A nanobody against a ChsH2 C-terminal OB-fold domain-containing protein

The target was a ChsH2 C-terminal OB-fold domain-containing protein from Actinomycetes, possibly represented by a single domain. Its site combined strands bearing hydrophobic and acidic side chains with neighbouring loops. None of these binders was made or assayed, and all structures and binding outcomes were computed.

Target sequence: MVGKVARDAATAEFFDGTARGELLLRRCHDGHLSSPYATACETCAAADLTATPAKGGGTVVSHAAAHRRDGTTLPLVIVELDEGPWWWSCVVGAEPHEVTTGARVRLHHERADGGSEAVPVFRLVAA

Starting nanobody (VHH), numbered sequentially along the chain: QVQLVESGGGLVQAGGSLRLSCAASGFTSIFLMMHWYRQAPGKEREWVAAIKNTGGRTHYADSVKGRFTISRDNAKNTVYLQMNSLKPEDTAVYYCNVKEFLAGGRSEDYWGQGTQVTVSA

The predicted pose of the binder on its target:
Amino acid sequence: MVGKVARDAATAEFFDGTARGELLLRRCHDGHLSSPYATACETCAAADLTATPAKGGGTVVSHAAAHRRDGTTLPLVIVELDEGPWWWSCVVGAEPHEVTTGARVRLHHERADGGSEAVPVFRLVAA
Amino acid sequence: QVQLVESGGGLVQAGGSLRLSCAASGFTSIFLMMHWYRQAPGKEREWVAAIKNTGGRTHYADSVKGRFTISRDNAKNTVYLQMNSLKPEDTAVYYCNVKEFLAGGRSEDYWGQGTQVTVSA
């Protein structure tokens, strides 16, 4: 379960995307894709970026476990999206030992409660 | 703490070659890409080349395509920039840069001290 999240002016577009079930990547004029908060292309440093939704597939490149105050355990991951950018989040519906480097995941969205923004999380894809 | 050390700069005649190295140390996490940038006196820093950590895909600024090659030696944790057919316009301090991936999708840039490349006519 993800924590409560609220938007500000800098994050408004991102959360408009998550409300639609999207993870908005940033695209430069050469077609390189960058992470959602990039202000310049992560490949070529170009500054003019437009939003484009990720397709949602990805591969775990790093993982850890977070032990929360409520006694639950949350697998944390860095995922390389199939489009190339990396995204830090958690895996829901899995135990930490089930999450390995190279595992396939798919984008999902969750809210902590009805007043919170939707946040992108991952679920393991069955092998 | 991440540290980057560039080397291999020097004085070379136009048409010559140099190979720059960037030795990386202190990583406790992983990074997406390593970059080379350059800055000539009185000019803005400009991007030159990038190599992706996974898969090794390379990218180049138009001004250096066909002349410069970025590569990586994973065993030495070192990135190289082979610079051929050098021109006086390539004269600059060359910097390597990595972007460390942080929680929340943010990143932090790390820069080396730079190495001077001077190309004489």

In the starting model, binder I30, L32, F101 and A103 lay against a hydrophobic patch formed by target V61, I78 and W86 to W88. Binder M33, H35, W47 and H59 met the target loop from E42 to C44. Binder K52 formed a salt bridge with target E80 and a hydrogen bond to the backbone of target G84, while binder T54 hydrogen-bonded to E80. Each substitution was made in the running best, initially this starting design.

In the event of A103G, in CDR3, affinity was predicted to decrease. The alanine had rested against target W88, whereas the glycine design could not be placed reliably on the target. Glycine may have made the loop too flexible, and the substitution was dropped.

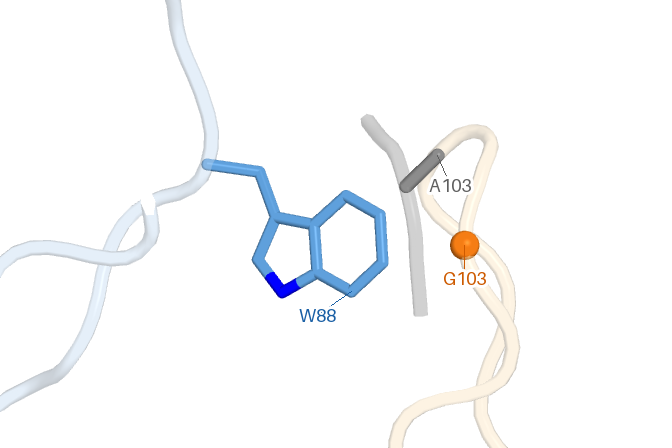
A103G beside target W88, with the old side chain in gray, the new one in orange and target residues in blue. Throughout, dashed lines are the polar contacts of just the one model drawn; only those that persist from model to model count as bonds in the text.

When H59T was introduced in CDR2, the modelled complex was much weaker. The histidine had packed against target T43, and without it no dependable binding arrangement emerged. Threonine was probably too short to replace the ring's surface, so H59 stayed.

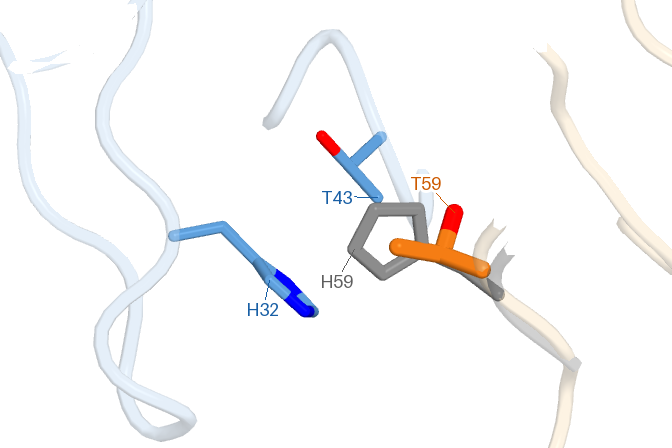
H59T with target H32 and T43.

The design carrying L102M, in CDR3, roughly matched the running best in predicted binding. Leucine had only grazed target W88, and methionine made no lasting contact, although binder L32 picked up target E42. A flexible hydrophobic side chain seemed acceptable at this peripheral position, but it was not adopted.

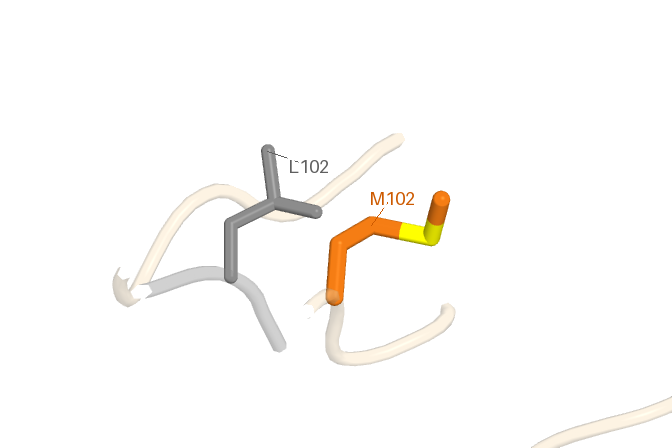
L102M, with no target residue near enough to be drawn.

A103V yielded a binder expected to grip the target about as firmly as the running best. Valine gave up steady contact with target W88, while binder L32 reached target E42 and binder H35 gained a hydrogen bond to the backbone of target T43. The W88 contact thus looked replaceable, and the cost of glycine more likely reflected backbone freedom. Alanine was retained.

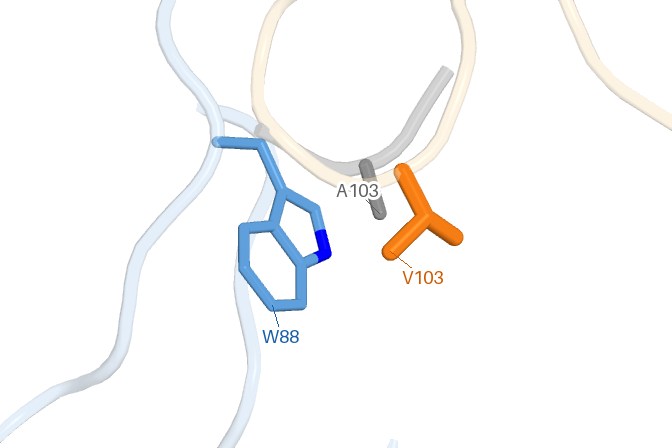
A103V with target W88.

Predicted binding under G105D, also in CDR3, was impaired. The glycine had lightly brushed target S35 and W88, and the aspartate design had no trustworthy placement. There may have been little room for a side chain, or the loop may have needed a backbone shape that glycine adopts easily. The substitution was discarded.

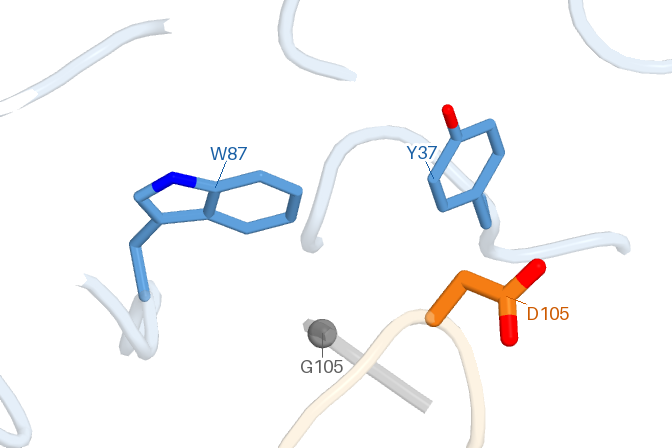
G105D laid onto the earlier design's pose, with target Y37 and W87.

F101I was about neutral for computed binding. This CDR3 phenylalanine had covered target I78, W86, W87 and W88, and isoleucine kept I78 and W86. Hydrophobic contact with that pair appeared sufficient without an aromatic ring, but with nothing gained, F101 remained.

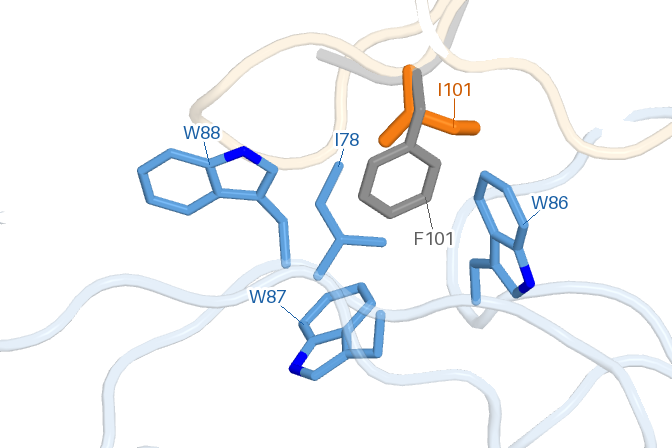
F101I with target I78, W86, W87 and W88.

In the event of F101Q, predicted affinity fell sharply. The phenylalanine's packing against target I78 and the tryptophans gave way to an uncertain complex. Since isoleucine had been tolerated, the likely cause was a polar amide on a nonpolar patch, where it would have few partners to replace water. Glutamine was rejected.

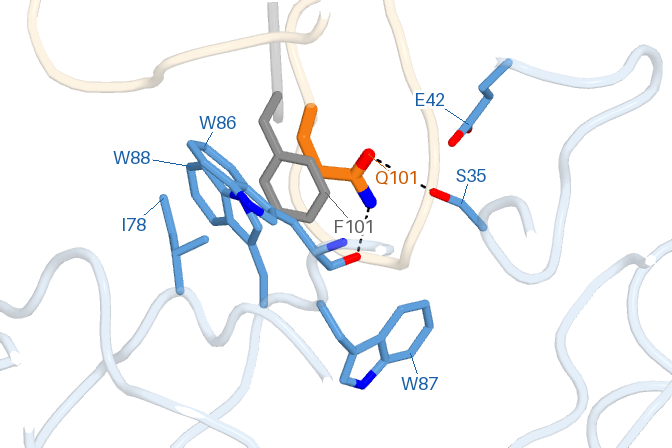
F101Q with target S35, E42, I78, W86, W87 and W88.

When G105L was introduced, the predicted complex was much weaker. Glycine's faint contacts with target S35 and W88 were not replaced by any well-defined packing. Because leucine is uncharged, it suggested that bulk or backbone shape, more than charge, had been the trouble with aspartate too. Glycine stayed.

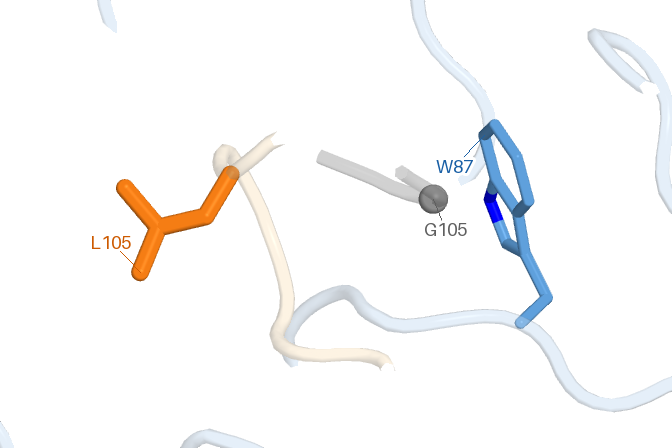
G105L laid onto the earlier design's pose, with target W87.

The design carrying F101W underperformed the running best in predicted binding and was set aside. Its position on the target was unresolved, so no new contacts could be assigned. Tryptophan is hydrophobic, but its larger ring probably did not fit the space by target I78 and W86 that accepted phenylalanine and isoleucine.

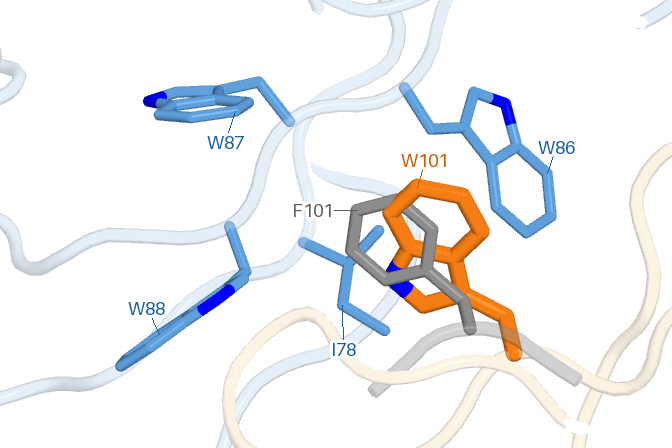
F101W with target I78, W86, W87 and W88.

G105E yielded a binder expected to grip the target far less firmly. As with aspartate and leucine, no convincing complex formed in the model. All three results fitted a need for glycine where the loop passed target S35 and W88, despite how little it touched them, and G105 was kept.

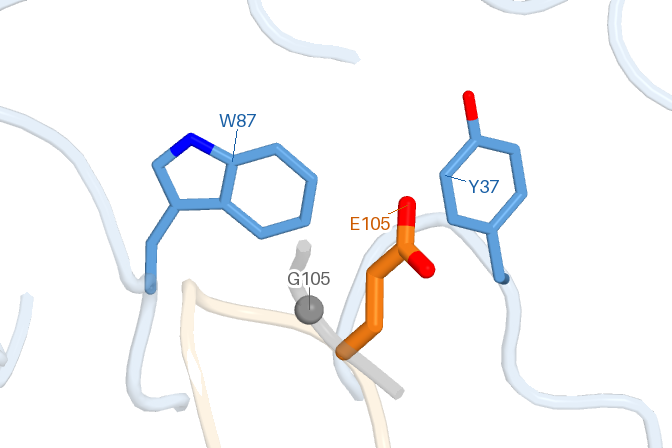
G105E laid onto the earlier design's pose, with target Y37 and W87.

Modelled binding under M33R, in CDR1, was severely impaired. Methionine had packed against target T43, and the arginine design lacked a reliable fit. Although acidic target E42 lay nearby, a long, charged side chain was probably hard to bury in this part of the interface. The substitution was not kept.

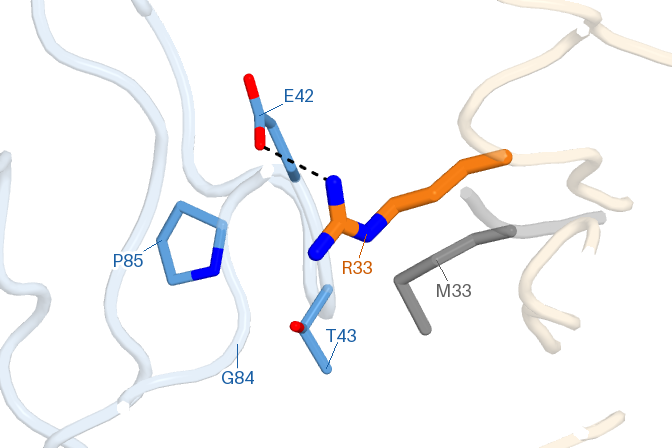
M33R with target E42, T43, G84 and P85.

L102I was a predicted loss for binding, and the design's placement became doubtful. Leucine's marginal contact with target W88 did not explain this, since methionine had lost it harmlessly. Isoleucine branches next to the backbone, unlike either of them, and may have disturbed the shape of CDR3. L102 remained.

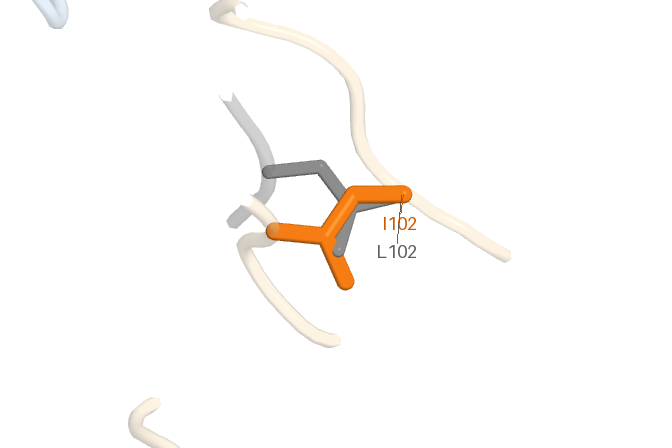
L102I, with no target residue close enough to show.

In the event of I30W, in CDR1, affinity was expected to stay about the same. Isoleucine had packed against target V61 and W86, while tryptophan kept W86 and traded V61 for S62. The position seemed to have room for a large ring without profiting from it, and the running best was unchanged.

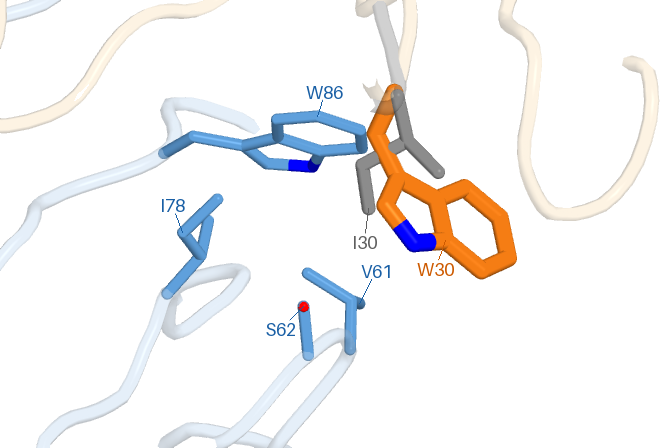
I30W with target V61, S62, I78 and W86.

When F31G was introduced next door, the computed complex was weaker and its geometry uncertain. The phenylalanine had made only slight contact with target W86. Removing it may have both loosened CDR1 and taken away hydrophobic surface near the target's patch, so F31 was retained.

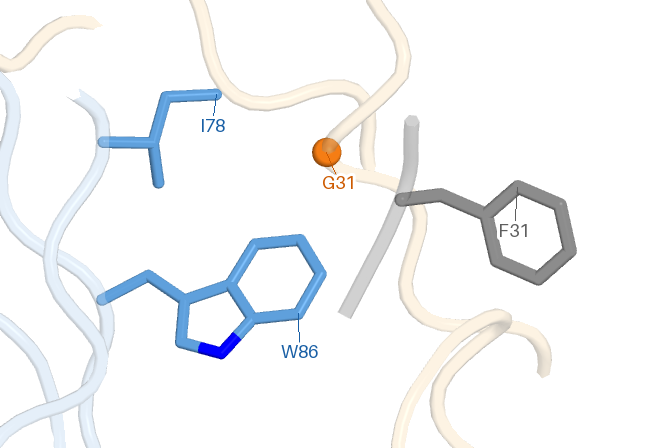
F31G with target I78 and W86.

The design carrying G104W, in CDR3, fell short of the running best in predicted binding. Glycine had skimmed target W88, and tryptophan produced no credible packing in its place. As at position 105, the loop may have lacked room or depended on glycine's backbone freedom. The design was not pursued.

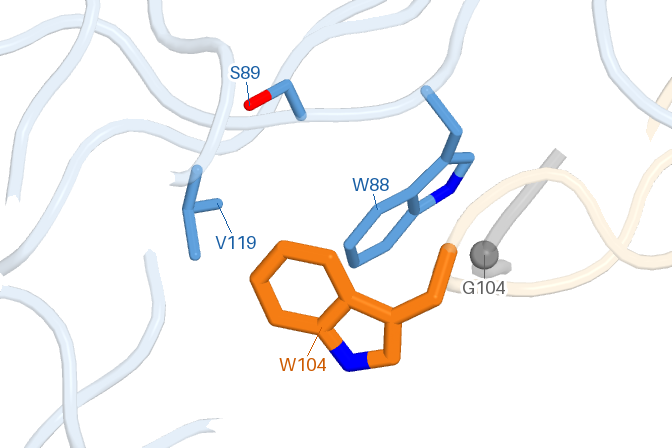
G104W with target W88, S89 and V119.

G55S, in CDR2, yielded a binder predicted to grip the target more firmly, and it became the running best. Neither glycine nor serine held a steady contact with the target. Elsewhere, binder T54 added packing against target E80, binder L32 met target E42, and binder H35 hydrogen-bonded to the backbone of target T43. The latter two contacts had also appeared with the neutral A103V, so they were unlikely to be the whole explanation. Serine may have steadied CDR2 and seated its neighbour T54 better.

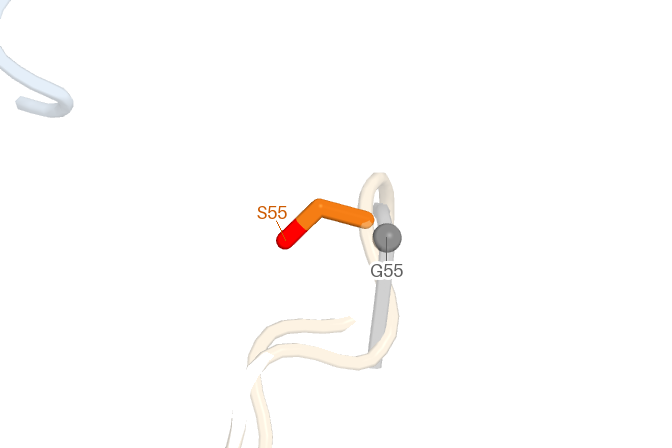
G55S, with no target residue within drawing range.

Predicted binding under T54D, made in the G55S design, was greatly impaired. Threonine had both hydrogen-bonded to target E80 and packed against it, and with aspartate the model found no settled complex. Swapping a hydroxyl donor for a carboxylate probably removed the bond and set two negative charges against each other. T54 stayed.

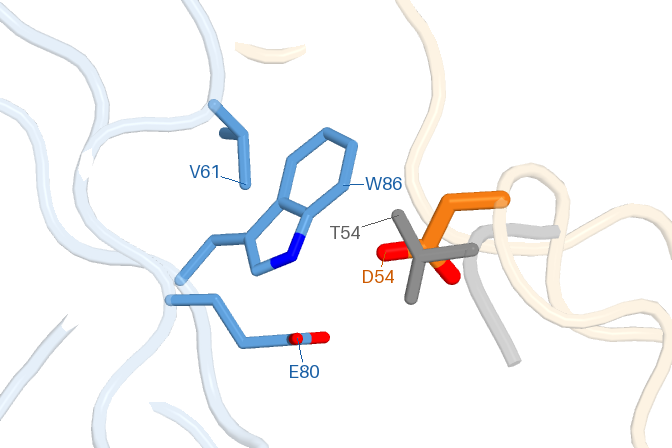
T54D with target V61, E80 and W86.

M33I, also made in the G55S design, was a predicted gain for binding and was carried forward. Methionine had packed against target T43, whereas isoleucine lay against target E42 and W86. The contacts of CDR1 shifted with it: binder F31 now packed against target V61, I78 and W86, while binder I30 left V61 and W86 and binder L32 left E42. A compact hydrophobic side chain, unlike arginine, appeared to suit this spot and may have let the F31 ring settle onto the patch.

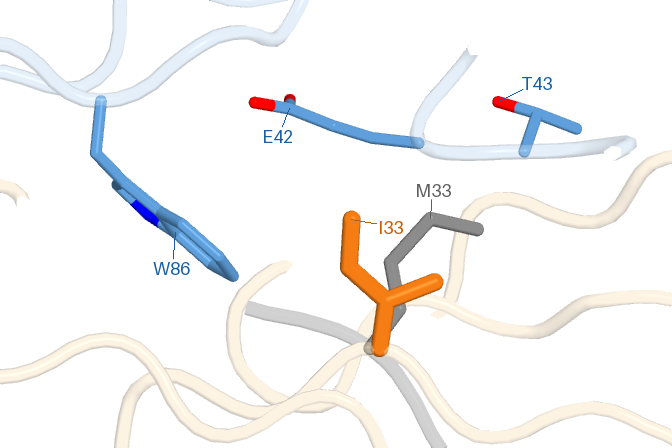
M33I with target E42, T43 and W86.

The best design overall carried G55S and M33I. Its predicted binding was far better than that of the starting nanobody, though the modelled interface was only moderately certain.

Final sequence: QVQLVESGGGLVQAGGSLRLSCAASGFTSIFLIMHWYRQAPGKEREWVAAIKNTSGRTHYADSVKGRFTISRDNAKNTVYLQMNSLKPEDTAVYYCNVKEFLAGGRSEDYWGQGTQVTVSA

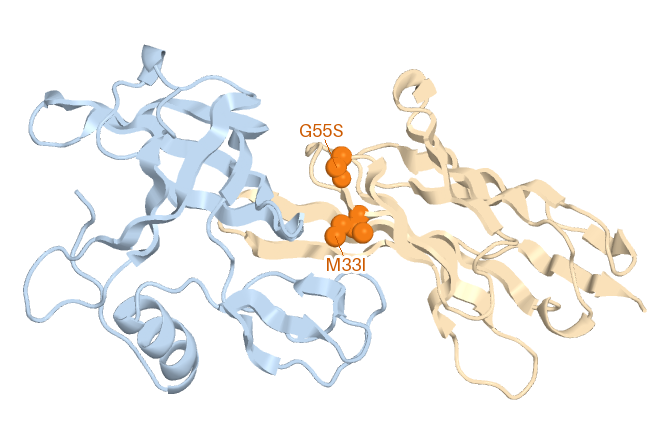
The whole final complex, with the target in pale blue, the binder in pale orange and the side chains that differ from the start as orange spheres.

The predictions favored hydrophobic cover for target W86 and its neighbours V61 and I78. In the final model, binder F31 lay across all three, while binder I33 and F101 each touched target W86 and E42. Position 33 did best with isoleucine. Position 101, varied only in the starting design, accepted phenylalanine or isoleucine but neither polar glutamine nor bulkier tryptophan.

Around the target loop from E42 to A45, the models favored rings and backbone hydrogen bonds. Binder H35 bonded to the backbone of target E42 and T43, and binder W47 to that of T43. Binder W47 and H59 packed against target H32 and T43, with binder Y37 on target A45 and binder K99 on E42. At the acidic edge, binder T54 hydrogen-bonded to target E80 and W86, while binder K52 and R57 bonded to the backbone from target D82 to G84. Of these binder positions, only 54 and 59 were varied, so the other roles rested on the modelled structure alone.

Away from the main contacts, the predictions favored serine at binder position 55, glycine at 104 and 105, leucine or methionine at 102, and alanine or valine at 103. They argued against an acid facing target E80, arginine at binder position 33, threonine in place of H59, glycine at 31 or 103, and isoleucine at 102. Added bulk at the CDR3 glycines was likewise disfavored, even though those residues hardly met the target.